Editing a nanobody against a DUF86 domain-containing protein

The target is a bacterial DUF86 domain-containing protein: MFRDKSSLIDILNSCESIERFIRNKSKNDFYNDEMMQEAVIRKIEIIGEASNRVSEDLKNRFPDFPWKKMRAMRNIMIHMYDELELDIVWETANNDIPLLRNRMKEIIPLVEE

The starting nanobody, numbered sequentially rather than by an antibody scheme: EVQLVESGGGLVQPGGSLRLSCAASGFTFSSYAMSWVRQAPGKGLEWIGRITVTGYTNYNPSLKSLVTISRDNSKNTLYLQMNSLRAEDTATYYCAKHEKFLLLSRNPLEDIDYWGQGTTVTVSS

The predicted pose of the binder on its target:
Amino acid sequence: MFRDKSSLIDILNSCESIERFIRNKSKNDFYNDEMMQEAVIRKIEIIGEASNRVSEDLKNRFPDFPWKKMRAMRNIMIHMYDELELDIVWETANNDIPLLRNRMKEIIPLVEE
Amino acid sequence: EVQLVESGGGLVQPGGSLRLSCAASGFTFSSYAMSWVRQAPGKGLEWIGRITVTGYTNYNPSLKSLVTISRDNSKNTLYLQMNSLRAEDTATYYCAKHEKFLLLSRNPLEDIDYWGQGTTVTVSS
Repeated sequence: MFRDKSSLIDILNSCESIERFIRNKSKNDFYNDEMMQEAVIRKIEIIGEASNRVSEDLKNRFPDFPWKKMRAMRNIMIHMYDELELDIVWETANNDIPLLRNRMKEIIPLVEE
Repeated sequence: EVQLVESGGGLVQPGGSLRLSCAASGFTFSSYAMSWVRQAPGKGLEWIGRITVTGYTNYNPSLKSLVTISRDNSKNTLYLQMNSLRAEDTATYYCAKHEKFLLLSRNPLEDIDYWGQGTTVTVSS
């Protein structure tokens, strides 16, 4: 009910936060800034957890959205944190976050409370 | 239909340079990460590198100093610049399109959903 739309909004807000954190930053900036690293990683964790709260009914309405890969990402953040490579985190931030933000802007208006 | 057409391959002498192109169609090119992958005769696939939708590149560490990947979204074209070519760089070079979302994927070959037919580069004196 309220959980679906608010979960999607959490994803959108976290994407926008990551984009702000990395704006005009290089890969070297990211490697040398532990605070930025932890902030980006934390927002990715929130995205993963929020996607896990989405109902199966909503997932069935948008089957082309990568729900399975979002679950896999969430599991990596929970169980394999020590194995995270900063290159992969940086790549996710630069590739996936703009795409997720755009997709959330498309889906959120179609979801009623 | 997704199409990826590589060009620019051929015979080149050791020490030479070559630029490969990949013309993309049938999808929104700017919305997908793209890779170059090569396969030497009788060998397995070797991932060369990937370029994200924002233009950041990650490379196979063993090839990083030899290659540069770029993209021109206005022309729907992916490029691979190779320098200081050696006989061991003889291979078929493939343009590859990733799934839309990578999401912390650890193996870039597992995220590829479409492959070009390849262009052959032969480095020989």

All structures and outcomes here are computed predictions, and none has been checked by experiment.

Q: The first variant makes Thr52Phe/Tyr56Asn/Lys100Arg in the starting nanobody, our initial template. Thr52 rests against the target's Asn95, Tyr56 against its Trp90 and Asn94, and Lys100 against its Leu99. How does the variant fare?

A: It comes out behind in the prediction, so the template stays. Phe52 spreads over target Glu91, Asn94 and Asn95, Asn56 adds a hydrogen bond to Asn94, and the Arg100 backbone bonds to Asn95. However, binder Val53 and Phe101 lose their backbone hydrogen bonds, which may outweigh those gains.

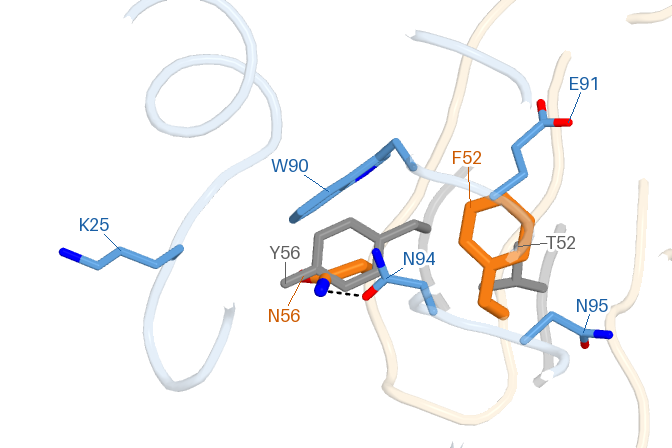
Tyr56Asn and Thr52Phe near target Trp90, Glu91, Asn94 and Asn95, with old side chains gray, new ones orange and target residues blue. Only one of the repeated predictions is pictured each time, with dashes for its possible hydrogen bonds; a bond that most other predictions lack is treated as absent in the text.

Q: What about Ser31Phe/Thr54Asn/Leu103His? Ser31 grazes target Leu99, and Thr54 hydrogen bonds to the backbone of target Asn94. Leu103, in CDR3, lies among the target's Pro66, Lys69, Met70, Met73 and Asp96, with a backbone bond to Asp96.

A: Predicted binding is far weaker, and the nanobody cannot be placed reliably. A polar histidine may sit poorly beside the methionines, but the edits are not separated here.

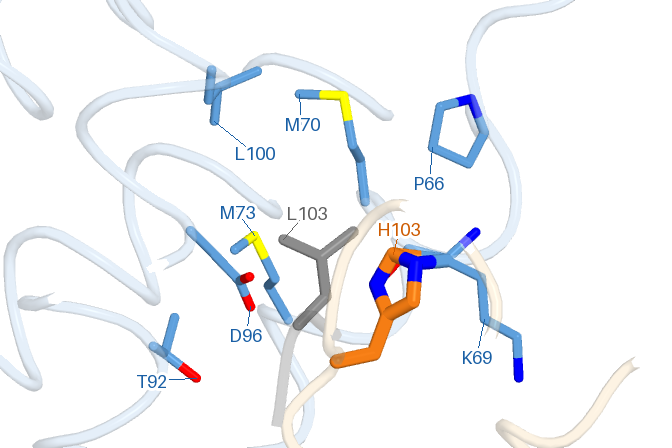
Leu103His among target Pro66, Lys69, Met70 and Met73.

Q: Binder Leu102 lies against target Glu91 and Asn95, and its backbone bonds to Asp96. What does Leu102Asn do?

A: It is predicted to destabilize the complex greatly, leaving no trustworthy structure to inspect. Although its neighbours are polar, leucine probably supplies useful packing against their carbon atoms that asparagine cannot match.

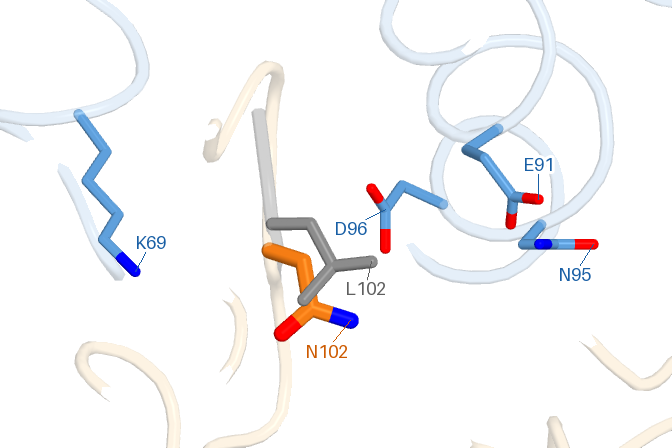
Leu102Asn beside target Glu91, Asn95 and Asp96.

Q: Next door, binder Phe101 sits on the target's Pro66, Leu99 and Leu100 and makes a backbone bond to Lys69. What follows from Phe101Asp?

A: The variant falls far behind in the prediction, with no dependable binding arrangement. The likely cost is twofold: the ring's packing disappears, and a charge faces a hydrophobic patch.

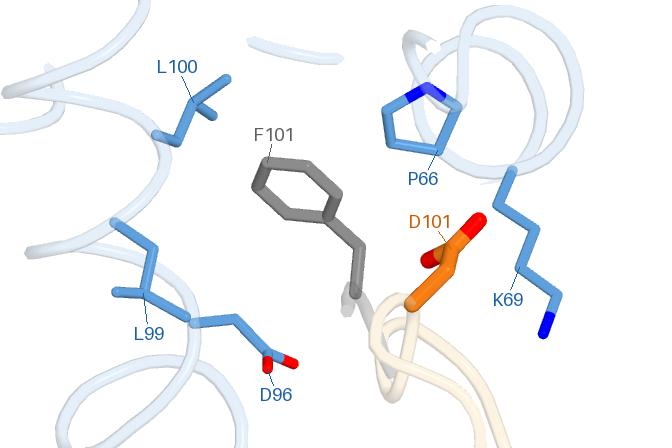
Phe101Asp with target Pro66, Leu99 and Leu100.

Q: Phe101Ile/Leu102Asn/Leu104Gly changes both of those positions and also binder Leu104, which nestles among target Met73, Ile76, Met77, Ile88, Val89 and Thr92, its backbone bonded to Thr92. What should we expect?

A: Much weaker predicted binding, without a settled structure. Leu102Asn is damaging enough alone, so this says little about the other edits, although glycine would leave the hydrophobic pocket unfilled.

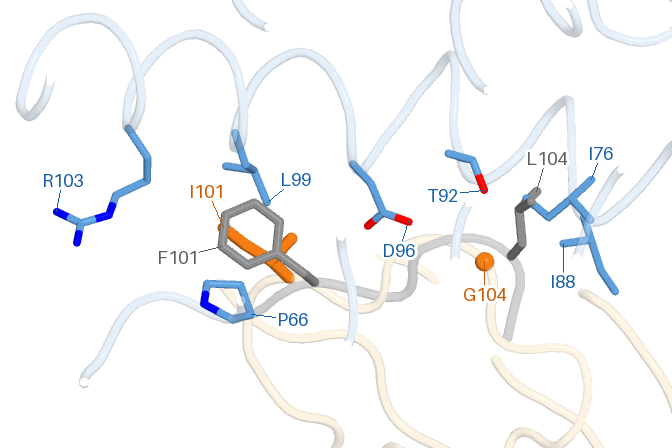
Leu104Gly and Phe101Ile with target Pro66, Ile76, Ile88 and Leu99.

Q: Consider Asn58Arg/Lys100Phe/Leu104Arg. Asn58 only brushes target Lys27, Asp87 and Glu91, while Lys100 leans on target Leu99 and Leu104 fills its pocket. Which way does this go?

A: It comes out far behind in the prediction, and its contacts are too uncertain to read. Arginine's charge in the hydrophobic pocket is a plausible cause, though the other edits may contribute.

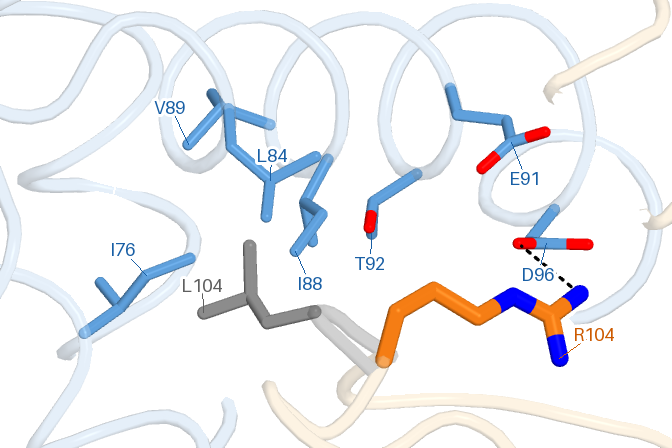
Leu104Arg among target Ile76, Ile88, Val89 and Thr92.

Q: Ser31, in the binder's CDR1, makes only glancing contact with target Leu99. What happens with Ser31Phe alone?

A: Predicted binding is essentially unchanged, and the edit is not kept. The ring also just skims Leu99, apparently adding little packing. This points to Thr54Asn or Leu103His as the likelier trouble in the earlier combination.

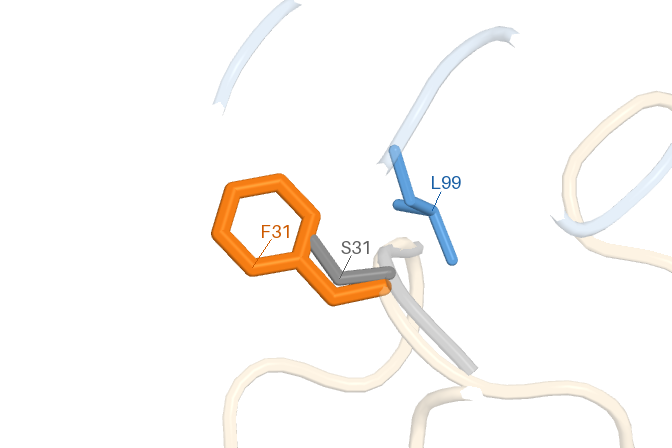
Ser31Phe near target Leu99.

Q: Leu103Gly removes the binder side chain that touches target Pro66, Lys69, Met70, Met73 and Asp96. What is the result?

A: The prediction puts it about level with the template, which stays. Gly103 retains the backbone bond to Asp96, and binder Phe101 picks up contacts with target Phe65, Met70 and Asp96. The neighbouring ring seems to compensate, suggesting that the backbone matters more than the side chain at 103.

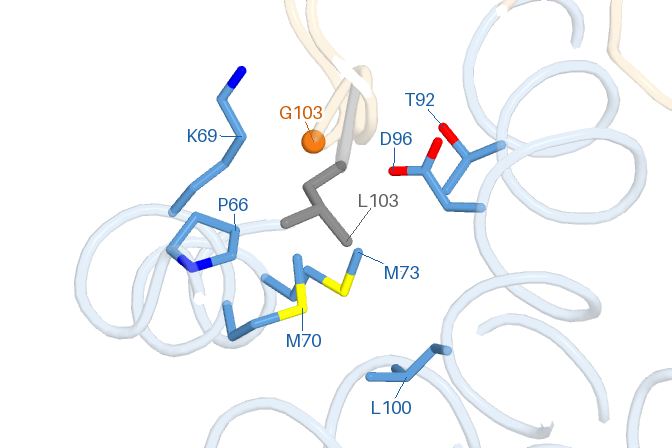
Leu103Gly with target Pro66, Met70, Met73 and Asp96.

Q: How about Val53Gln/Phe101Ile/Leu104Met? Val53, in CDR2, touches target Asn95 and Leu99 and bonds to Asn95 through its backbone. Phe101 covers the patch around target Pro66, and Leu104 occupies the pocket by target Ile76.

A: Together they are predicted to destabilize the complex severely, and no reliable placement emerges. Positions 101 and 104 remain hydrophobic, so shape may matter there, but the glutamine could also be responsible.

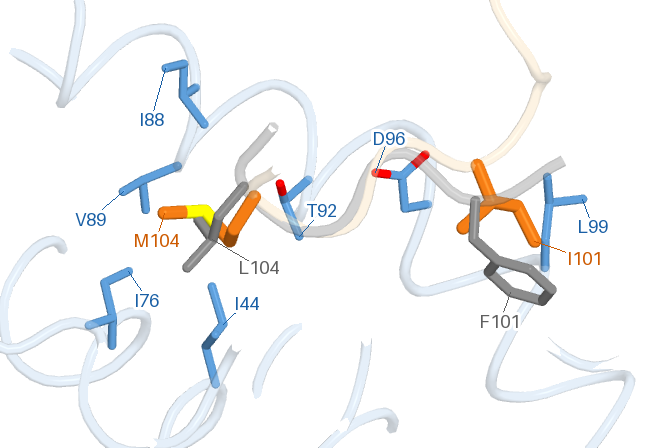
Leu104Met and Phe101Ile with target Ile76, Ile88, Val89 and Leu99.

Q: Tyr56Ser/Phe101Leu/Leu104Gly shrinks the binder residues that meet target Trp90 and Asn94, the Pro66 patch and the Ile76 pocket, respectively. Where does it land?

A: Far behind in the prediction. Ser56 bonds to target Lys27 instead, Leu101 no longer reaches Leu100, and Gly104 keeps only its backbone bond to Thr92. Binder Arg50 also loses its salt bridge to target Glu91, and Val53 lets go of Asn95. Lost hydrophobic packing and a loosened CDR2 probably both count.

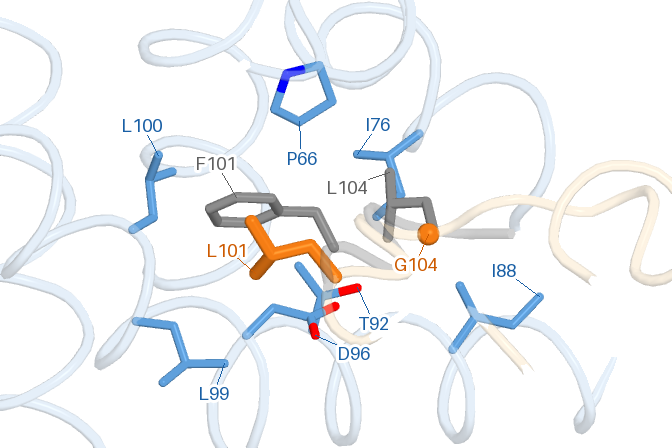
Leu104Gly and Phe101Leu with target Pro66, Ile76, Thr92 and Leu100.

Q: Now take Thr54Glu/Phe101Trp/Asp111Gln. Thr54 bonds to the backbone of target Asn94, Phe101 covers its patch, and Asp111 forms a salt bridge with target Lys69. What changes?

A: Predicted binding is much weaker. Trp101 keeps the patch contacts and adds packing against target Lys69 and Asp96, but Glu54 finds no stable partner and Gln111 hardly reaches Lys69. Binder Thr52 and Val53 both leave target Asn95. These losses look more telling than the larger ring, though no edit is isolated.

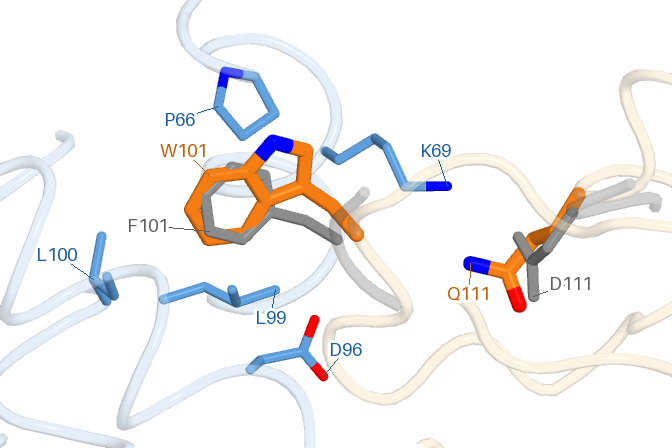
Phe101Trp and Asp111Gln with target Pro66, Lys69 and Leu99.

Q: Binder Val53 contacts target Asn95 and Leu99, with its own backbone bonded to Asn95. What does Val53His do?

A: It is predicted to stabilize the complex and becomes the new template. His53 keeps both packing contacts and hydrogen bonds to the backbone of Asn95, while binder Lys100 gains a backbone bond to the same residue. Histidine probably suits this partly polar site because it can both pack and bond.

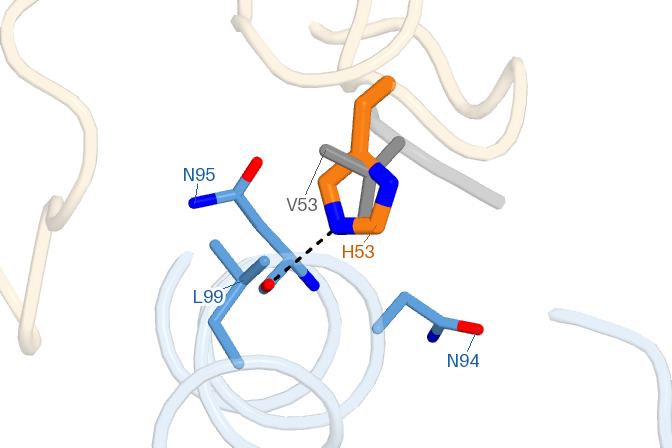
Val53His beside target Asn94, Asn95 and Leu99.

Q: From this template comes Thr52Trp/His53Val/Phe101Leu. Thr52 and His53 both engage target Asn95, and Phe101 lies on target Pro66, Leu99 and Leu100. How does it compare?

A: Predicted binding is weaker, so the His53 template stands. Trp52 lies against target Ile88 and Glu91, Val53 scarcely meets Asn95, and Leu101 again misses Leu100. The salt bridge from binder Arg50 to Glu91 disappears, perhaps because the bulky tryptophan shifts CDR2.

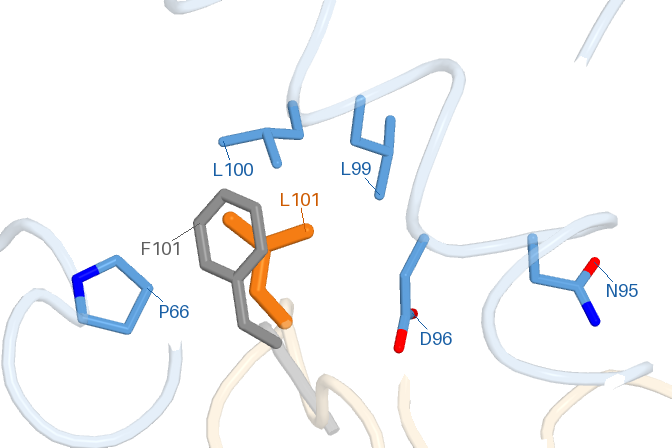
Phe101Leu with target Pro66, Leu99 and Leu100.

Q: What of His53Gln/Leu104Ile/Arg106Lys? His53 holds target Asn95 and Leu104 fills the pocket. In this template, Arg106 rests on target Met80 and Ile88 and forms a salt bridge with Glu83.

A: It comes out far behind in the prediction. Gln53 and Lys106 make only faint contacts, and that salt bridge is gone. Ile104 stays in the pocket, gaining target Ile44 but losing Met77 and Leu84. Since the pocket remains occupied, the losses at 53 and 106 may matter more.

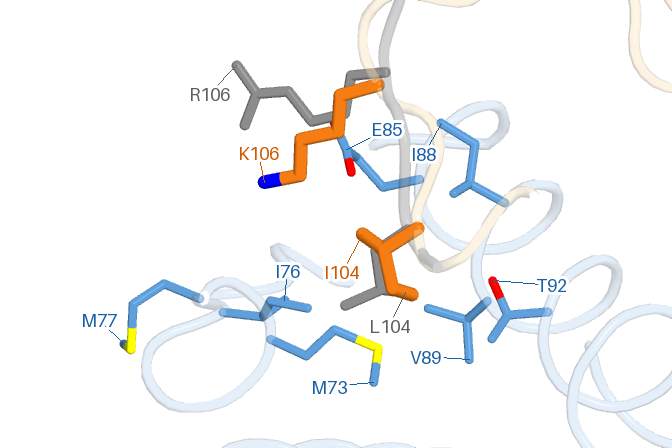
Leu104Ile and Arg106Lys with target Ile76, Met77, Glu85 and Ile88.

Q: Phe101Tyr/Leu103Ile/Leu104Val alters the CDR3 residues lying on the target's Pro66 patch, its Met70 and Met73, and its Ile76 pocket. What is the effect?

A: Predicted binding holds about steady, and the template is retained. Tyr101 reproduces the phenylalanine's contacts, Ile103 gives up only Met70, and Val104 meets target Ala72, Met73, Ile76 and Ile88. Binder Lys100 loses its bond to Asn95 and Arg106 its salt bridge, but the edited residues keep their backbone bonds and broadly similar chemistry, which likely explains the tolerance.

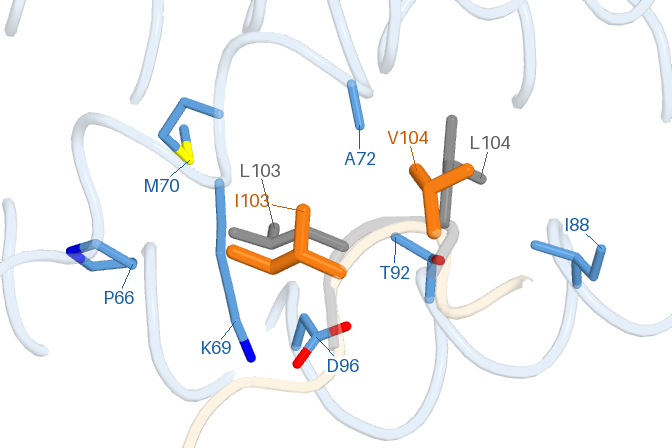
Leu104Val and Leu103Ile with target Pro66, Met70, Ala72 and Ile88.

Q: Binder Leu102 lies against target Glu91 and Asn95. What happens with Leu102Lys?

A: The edit is predicted to destabilize the complex greatly. Lys102 forms a salt bridge with Glu91 and keeps the backbone bond to Asp96, yet the leucine's packing is lost. Binder His53 also parts from Asn95, and Tyr56 from target Trp90. Leucine may help seat CDR2 in a way that a charge pair cannot.

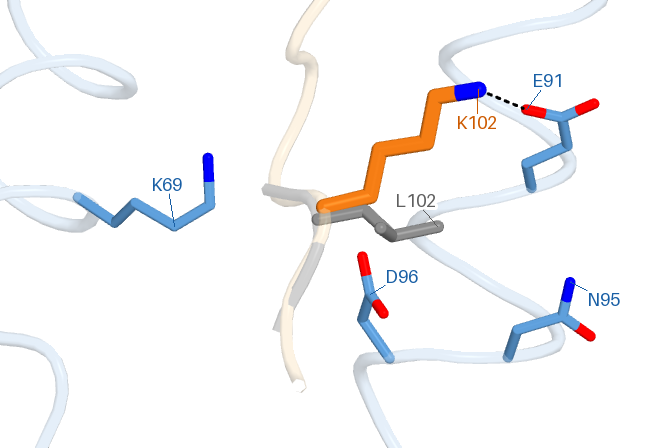
Leu102Lys beside target Glu91, Asn95 and Asp96.

Q: Consider Ser31Leu/His53Val/Tyr56Asn. Ser31 grazes target Leu99, His53 engages Asn95 and Leu99, and Tyr56 rests on Trp90 and Asn94. How does this one fare?

A: It comes out ahead in the prediction and becomes the template. Leu31 settles onto Leu99, Val53 bonds to Asn95 through its backbone, and Asn56 hydrogen bonds to Trp90 while still touching Asn94. Binder Thr54 and Thr57 gain bonds to target Asn94 and Lys27, respectively. New packing and a richer CDR2 network probably act together. Tyr56Asn and His53Val each also appear in a variant that falls behind, so the credit belongs to the combination.

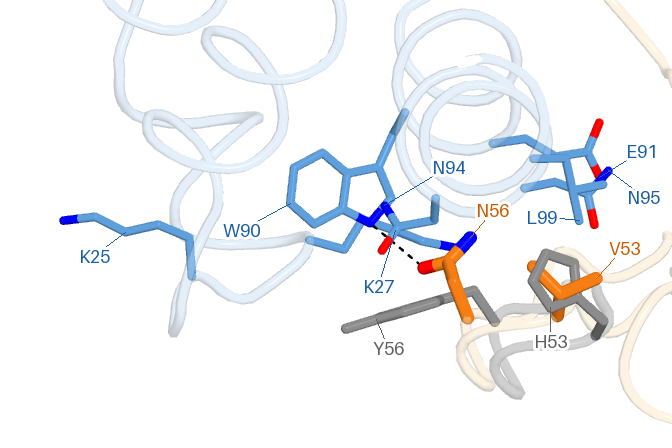
Tyr56Asn and His53Val with target Trp90, Asn94, Asn95 and Leu99.

Q: Binder Leu103 still lies by target Pro66, Lys69, Met70 and Met73, with its backbone bonded to Asp96. What does Leu103Pro do?

A: Predicted binding is far weaker, with no credible bound structure, and the edit is dropped. Unlike glycine and isoleucine, proline has no backbone NH to donate, so it probably breaks the Asp96 bond and may also distort the loop.

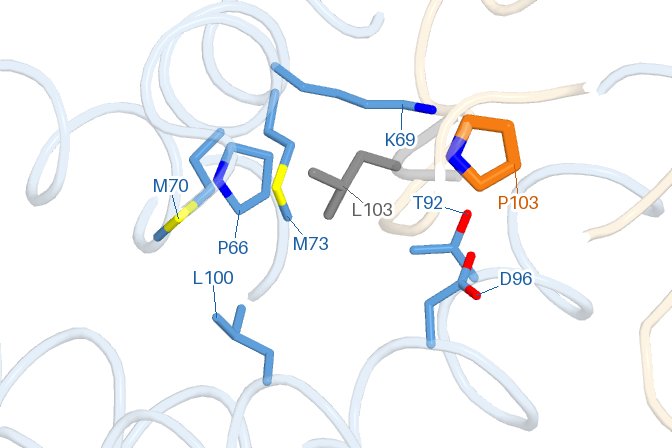
Leu103Pro with target Lys69, Met70, Met73 and Asp96.

The best design overall carries Ser31Leu/Tyr56Asn, has valine restored at 53, and comes out ahead of the start in the prediction: EVQLVESGGGLVQPGGSLRLSCAASGFTFSLYAMSWVRQAPGKGLEWIGRITVTGNTNYNPSLKSLVTISRDNSKNTLYLQMNSLRAEDTATYYCAKHEKFLLLSRNPLEDIDYWGQGTTVTVSS

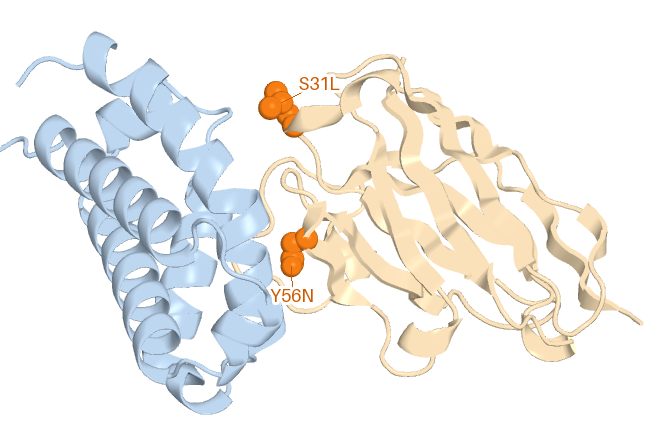
The whole final complex, with the target pale blue, the binder pale orange and the side chains that differ from the start as orange spheres.

For this target, the predictions favor a binder anchored by CDR3 positions 101 to 104, whose backbone bonds to target Lys69, Asp96 and Thr92. They favor phenylalanine at 101, with tyrosine apparently tolerated, leucine at 102, and an aliphatic residue such as leucine or valine in the pocket at 104. Position 103 can spare its side chain but seems to need its backbone NH.

Around that core, they favor keeping the salt bridges from binder Arg50 to target Glu91 and from binder Glu99 and Asp111 to target Lys69, although none is tested alone. Compact polar residues at binder 52, 54 and 56 to 58 suit the surface around target Lys27, Trp90, Glu91 and Asn94, alongside valine or histidine at 53 against Asn95 and leucine at 31 against Leu99. The clearest things to avoid are aspartate at 101, asparagine or lysine at 102, and proline at 103. Combined edits also argue, less directly, against glycine or arginine at 104 and large aromatic rings at 52.